Target, a transposase IS200-like domain-containing protein: MEFKRLSNCVYHCEYHLVLVSKYRRKIFNEGIFAYFEIKLNEIRKHYPLIECKTVNHDKDHVHFLISVPPTMSVGSAVRIIKSNTARALKQKFPFLKELYWGTDGIWSDGYFATTVGINEQMIKQYIEQQGQEDTGQAKLALG

Starting design, a 72-residue minibinder: QARLSREARQAVRDLYAAFRRADGDDDDDDDDDLLQFLLELVERLRQQNGPVFAAVYNDDGRPIGAFAFAAQ

Predicted structure:
Amino acid sequence: MEFKRLSNCVYHCEYHLVLVSKYRRKIFNEGIFAYFEIKLNEIRKHYPLIECKTVNHDKDHVHFLISVPPTMSVGSAVRIIKSNTARALKQKFPFLKELYWGTDGIWSDGYFATTVGINEQMIKQYIEQQGQEDTGQAKLALG
Amino acid sequence: QARLSREARQAVRDLYAAFRRADGDDDDDDDDDLLQFLLELVERLRQQNGPVFAAVYNDDGRPIGAFAFAAQ
Repeated sequence: MEFKRLSNCVYHCEYHLVLVSKYRRKIFNEGIFAYFEIKLNEIRKHYPLIECKTVNHDKDHVHFLISVPPTMSVGSAVRIIKSNTARALKQKFPFLKELYWGTDGIWSDGYFATTVGINEQMIKQYIEQQGQEDTGQAKLALG
Repeated sequence: QARLSREARQAVRDLYAAFRRADGDDDDDDDDDLLQFLLELVERLRQQNGPVFAAVYNDDGRPIGAFAFAAQ
């Protein structure tokens, strides 16, 4: 473990991501999740520095770990993941095409992200963005 | 048992509500499996790693809600 502070780099962050199925539909069984995991891991074929590891799932959400390169935002990685997995799942499982007919994907808008080993720059950046809005609520949730 | 403080649980509920608003659903459901999952995730990470930063973003990458949770 290296203790180097680089003002413009974050080297040791893993993000826990939670994605939720569009309309909270209960689409994930063991087989569909297994295929999702395969396609999630295939993303590195085009993005070698995006590393993903599934953790668990329920019928309407998935939880996985992600590591992204310093030159890419987590949001950009999520957009890539949502697009590729939605396409792959709809292609593999025809009922998903029917269930989500007329929509562009299978995922709810948005994502939950959390990090371990807090990066102070990430907190400061969020607080600064929030400072153009009311920041009192975000600061006080320290249980 | 309540391992998170009242304020911390409310913060997680606010993050959960951000997921609900992304789909246009404002229904409040304390028994929702997603809410219970998020509560357990934050508590586990806080216990294992100390301070935790958690947020919900829209697909444009804008934060809708975010909280820092102190180590226990």

The site centred on a target sheet bearing H16, V18, V20, H61, H63 and the strand from Y111 to V116. Around it lay R24, K82, the S108–G110 loop, a helix carrying I123 and Y126, and the C-terminal tail. The binder paired its first strand with the target's Y111–T115 and laid two helices against the sheet. All structures and outcomes here are unverified predictions from a structural model.

## L38V+A66F

Due to L38V+A66F, the predicted interaction was severely undermined. Binder L38 had rested on target F112, and A66, in the second strand, on target Y126. The variant could not be placed reliably, so neither a shorter side chain at 38 nor a bulky ring at 66 could be singled out as the cause.

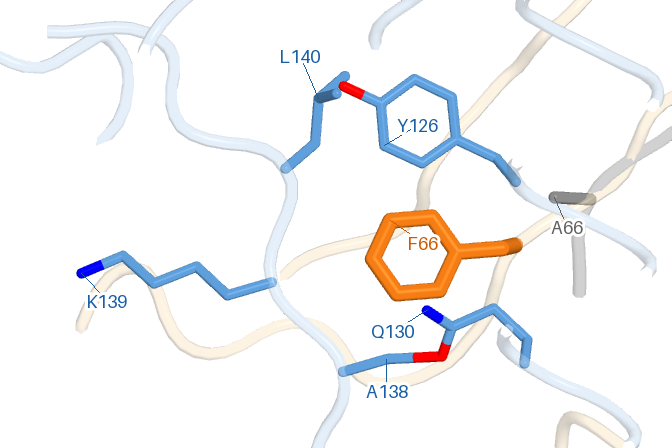
A66F near target Y126, Q130 and A138–L140, with the old side chain gray, the new one orange and target residues blue. Only one of the repeated predictions is pictured each time, with dashes for its possible hydrogen bonds; only those that persist from model to model count as bonds in the text.

## F37M+A70D

Applied to this binder, F37M+A70D was predicted to be neutral for binding. In the second helix, methionine kept the ring's contact with target V18 but lost H61 and H63, while binder L41 picked up H63, perhaps compensating. D70 settled against L142 in the target's tail. The starting sequence remained the working design.

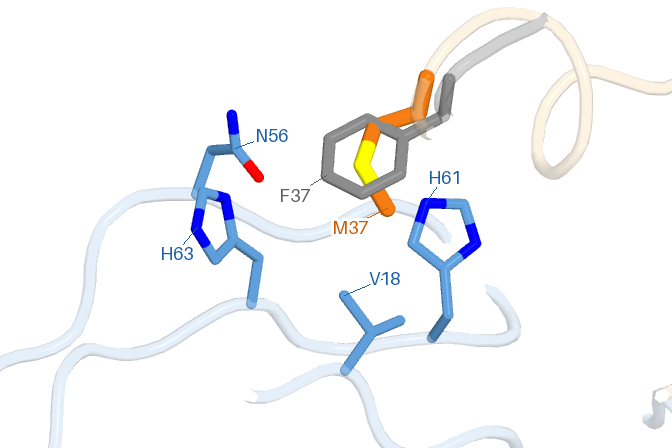
F37M beside target V18, H61 and H63.

## F53L

Binding was modelled for F53L, which neither helped nor hurt. Leucine preserved the first strand's backbone hydrogen bond to target T115 and the contact with Y126, trading I123 for contact with T115. An aromatic ring appeared dispensable here, but the substitution was not kept.

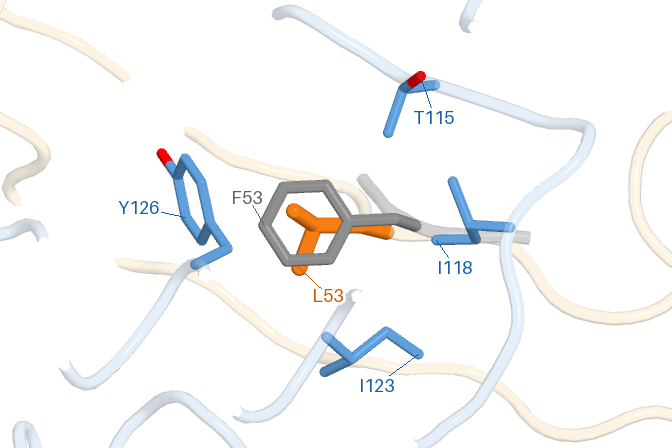
F53L among target T115, I123 and Y126.

## R46A+Y57W

Seemingly, the R46A+Y57W variant's predicted affinity was far lower than the working design's. Alanine removed the second helix's hydrogen bond to the backbone of target G143. Tryptophan maintained strand pairing with target Y111 but exchanged A113 for M122. The missing bond or the larger ring could each have been responsible.

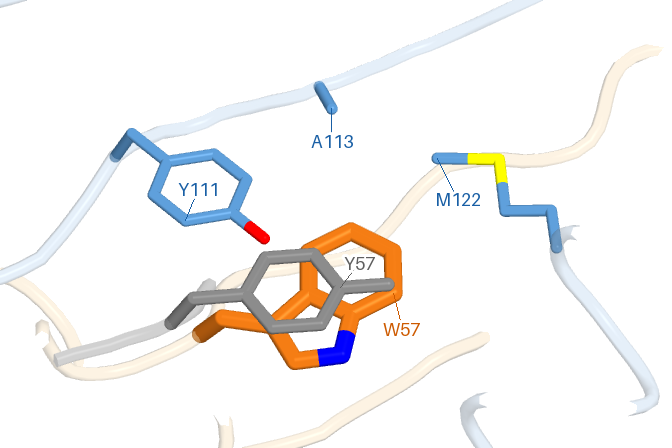
Y57W with target Y111, A113 and M122.

## A22L

Due to A22L, the modelled interaction was reinforced. Alanine in the first helix had only grazed target D109, whereas leucine reached far enough to lie against it, probably covering more of that loop. Although binder L45 lost contact with target T114, this variant became the working design.

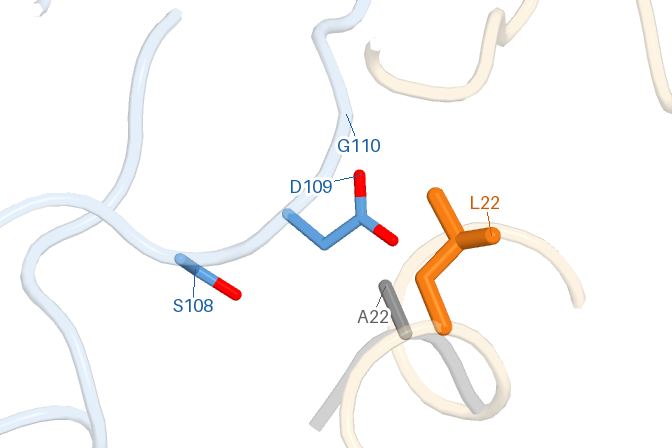
A22L facing target S108, D109 and G110.

## D23N+F53L

Applied to the working design, D23N+F53L was predicted to be beneficial. Binder D23 had hydrogen-bonded to target S108; asparagine bonded to the backbone of D109 instead and removed a negative charge near that acidic residue. L53 retained target Y126 and the T115 backbone bond, while binder L45 and V52 gained contact with T114.

The earlier neutral result for F53L suggested a role for D23N, though it was never tested alone. Both substitutions were carried forward.

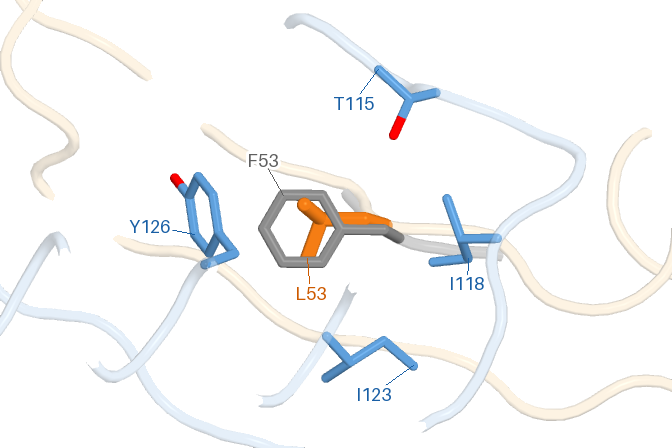
F53L beside target T115, I123 and Y126.

## P51D+G65A

Binding was computed for P51D+G65A, which made little difference. Aspartate, in the loop before the first strand, met target I123, while A65 found no lasting partner. Binder V52 and A66 lost contact with target T114 and Y126, respectively. The working design stood.

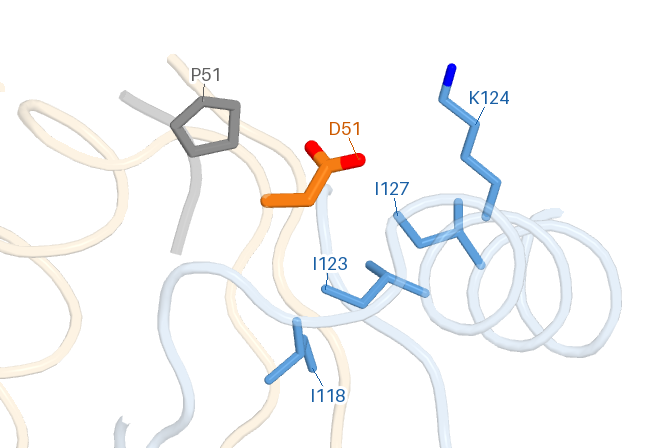
P51D near target I118, I123 and K124.

## A68I

The A68I variant's expected affinity was about the same as the working design's. In the second strand, isoleucine kept target I123 and the backbone bond to A141, adding contact with L140 and a backbone bond to K139. The contacts did not explain why this brought no gain.

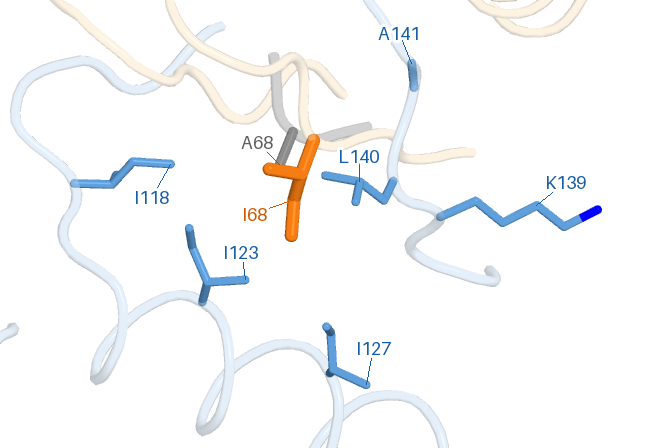
A68I between target I123 and K139–A141.

## F19H

With F19H, the predicted interaction was greatly weakened. Phenylalanine in the first helix had sat against target V20, S108 and F112, and the variant yielded no dependable binding arrangement. A more polar ring may have suited this largely hydrophobic patch less well, at least in this sequence.

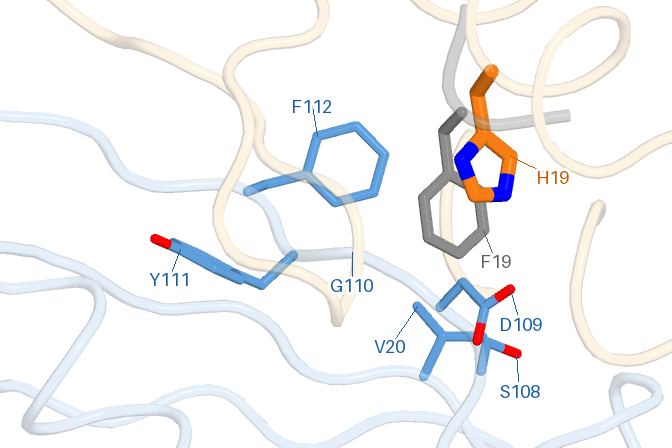
F19H, laid onto the earlier design's pose, with target V20, S108 and F112.

## F37H+Y57V

In this binder, F37H+Y57V was predicted to be neutral. H37 gave up target V18 but hydrogen-bonded to H61 and H63, showing how a polar ring could fit there. V57 held the pairing with target Y111 while losing A113 and tyrosine's hydrogen bond to Y126. Gains and losses may have balanced, and neither substitution was kept.

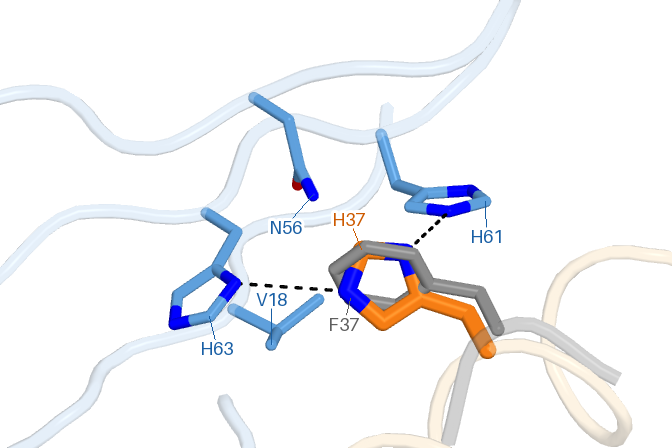
F37H among target V18, H61 and H63.

## D25E

Modelling of D25E showed that it neither helped nor hurt binding. The loop aspartate had no stable partner, and the longer glutamate merely brushed target R24 without forming a salt bridge.

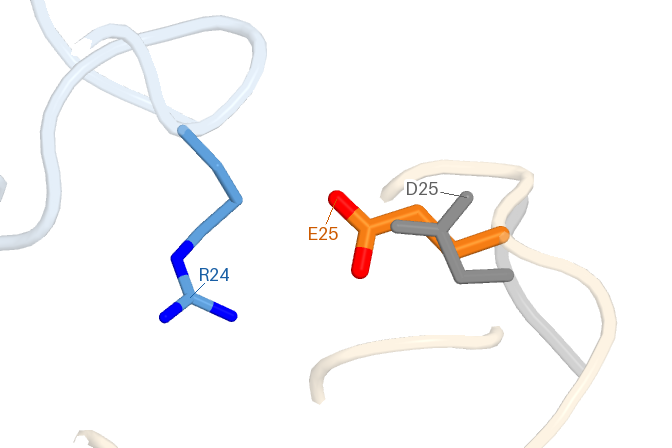
D25E near target R24.

## L34W+P63L

The L34W+P63L variant's predicted affinity fell far below the working design's. Tryptophan in the second helix kept leucine's contacts with target V20, R24 and H61 but lost F112, as did binder F19 and V56. L63, in a loop, met target Q130. The bulky indole may have disturbed the cluster around F112, although removing the proline could also have mattered.

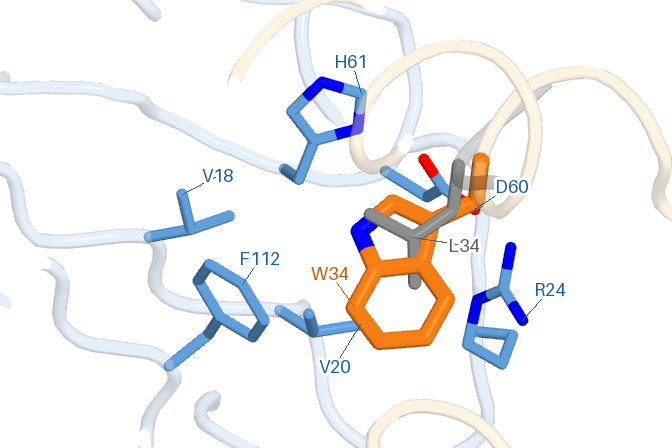
L34W with target V20, R24, H61 and F112.

## Y16L

Y16L left the modelled interaction essentially undisturbed. Both side chains only skimmed target F112 from the first helix, suggesting a peripheral position. Binder R20 came near the like-charged target R24, without evident cost.

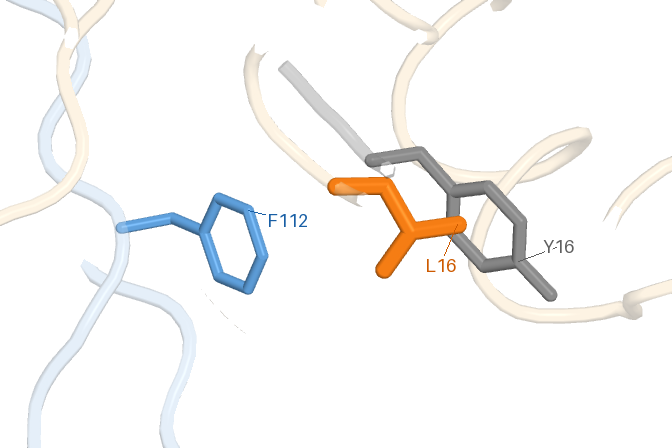
Y16L near target F112.

## A11F

Applied to the working design, A11F was predicted to be neutral. The new ring in the first helix reached target A141, and binder A70 gained a backbone bond to it, but binder F67 lost its contact there. One ring apparently just replaced another against the tail.

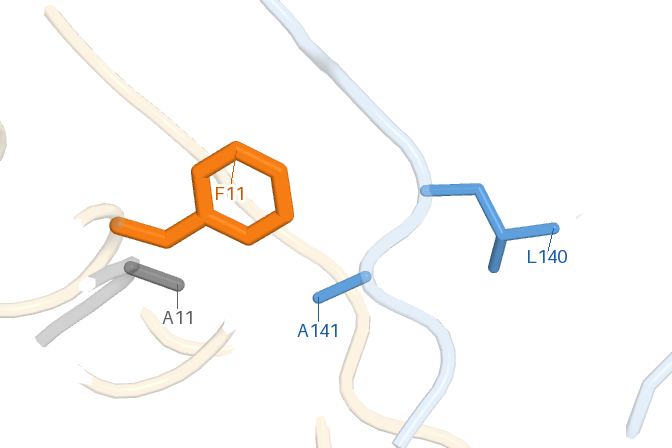
A11F beside target L140 and A141.

## L15V+F69Y

Binding was computed for L15V+F69Y, which hurt it. V15 made firmer contact with target F112, Y69 in the second strand spread across target A141–G143, and binder D14 formed a salt bridge with target K139. Binder V52 and F67, however, lost target T114 and A141, respectively. Similar losses accompanied neutral variants, so the contacts left the decline unexplained.

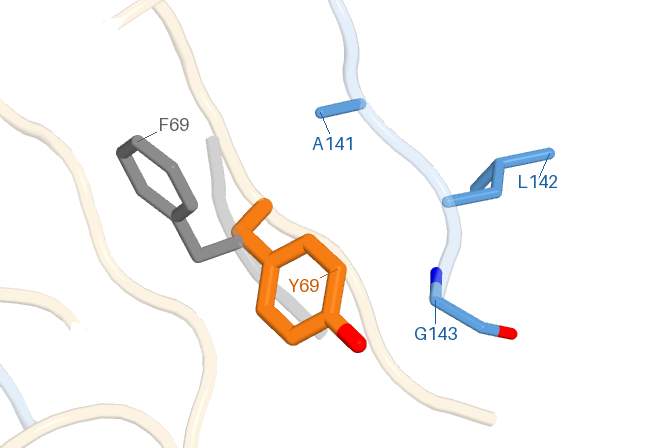
F69Y along target A141, L142 and G143.

## L41F+F67L

Seemingly, the L41F+F67L variant's modelled affinity was lower than the working design's. F41 pressed against target H16, H63 and T114, but binder L45, N49 and V52 lost their contacts with H16, V116 and T114, respectively. L67 no longer held target K139 and A141. Crowding under the second helix or a looser hold on the tail might account for this.

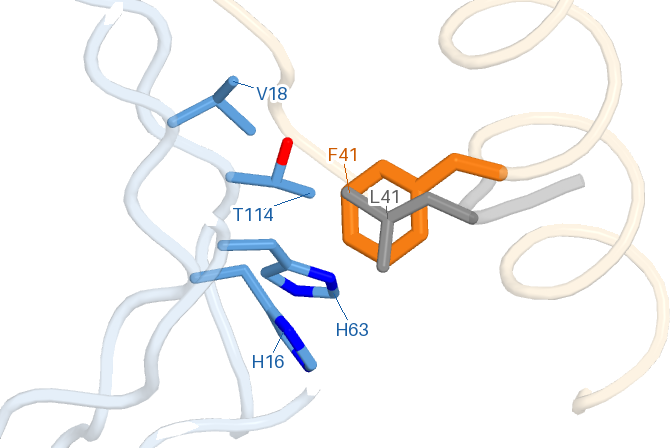
L41F among target H16, V18, H63 and T114.

## F19H+D33P

With F19H+D33P, the predicted interaction was about unchanged. H19 stayed against target V20 and F112 and hydrogen-bonded to S108 and the D109 backbone. Proline, early in the second helix, removed a negative charge near target D58.

Since F19H alone had fared so poorly, D33P appeared to compensate, perhaps by easing repulsion or steadying the helix. Histidine was thus tolerable in some contexts, but the pair was not adopted.

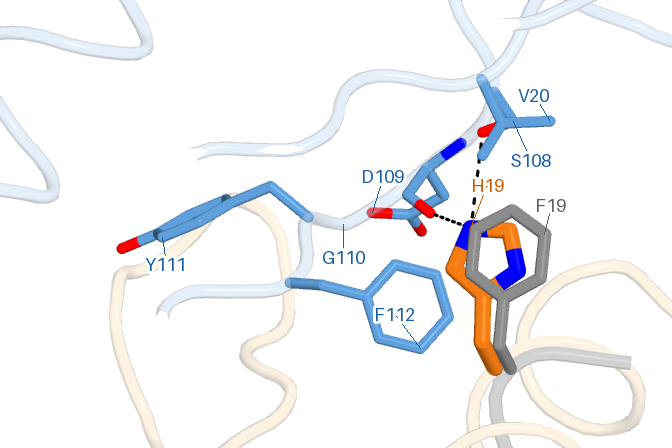
F19H with target V20, S108, D109 and F112.

## D25E+Y57V

Applied to this binder, D25E+Y57V was predicted to be neutral. E25 again only approached target R24, and V57 kept the Y111 pairing without tyrosine's contacts to A113 and Y126. As D25E alone was also neutral, the ring at 57 seemed unnecessary.

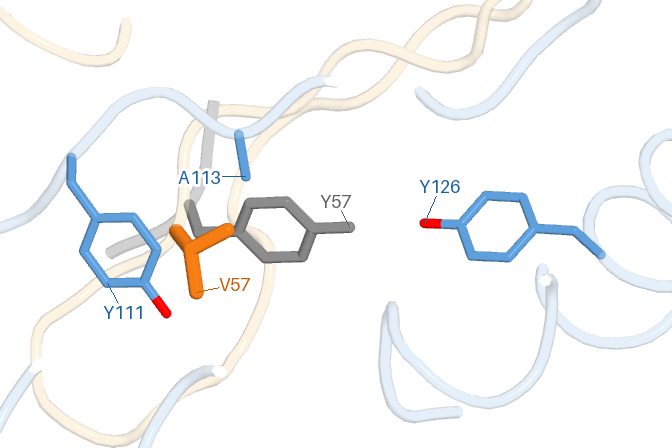
Y57V beside target Y111, A113 and Y126.

## The final design

The best design carried A22L+D23N+F53L. Its interface was modelled with confidence, and it was predicted to bind far better than the start.

Final sequence: QARLSREARQAVRDLYAAFRRLNGDDDDDDDDDLLQFLLELVERLRQQNGPVLAAVYNDDGRPIGAFAFAAQ

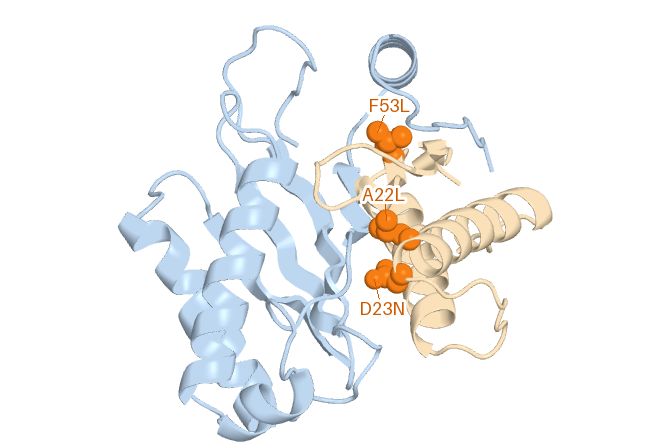
The final complex, with the target pale blue, the binder pale orange and side chains differing from the start as orange spheres.

## What the target wants

The predictions favored backbone pairing of binder 53, 55 and 57 with target T115, A113 and Y111, alongside a hydrophobic cluster of binder F19, L34, L38 and V56 around target F112. At the target's D109 loop, they favored leucine at 22 and, probably, a neutral hydrogen-bonding side chain at 23.

Binder L45 and V52 covered target T114 and V116, residues 66–68 held the tail, and D32 and D59 formed salt bridges with target R24 and K82, though those bridges were never tested directly. There was latitude at 37 (phenylalanine, methionine or histidine), 53 (phenylalanine or leucine) and 57 (tyrosine or valine), while added tail contacts from 11 or 68 brought no predicted gain.

The predictions argued against F19H on its own. They also disfavored the pairs that put larger aromatic side chains at 34, 41, 57, 66 or 69, although the accompanying substitution might have been responsible in each case.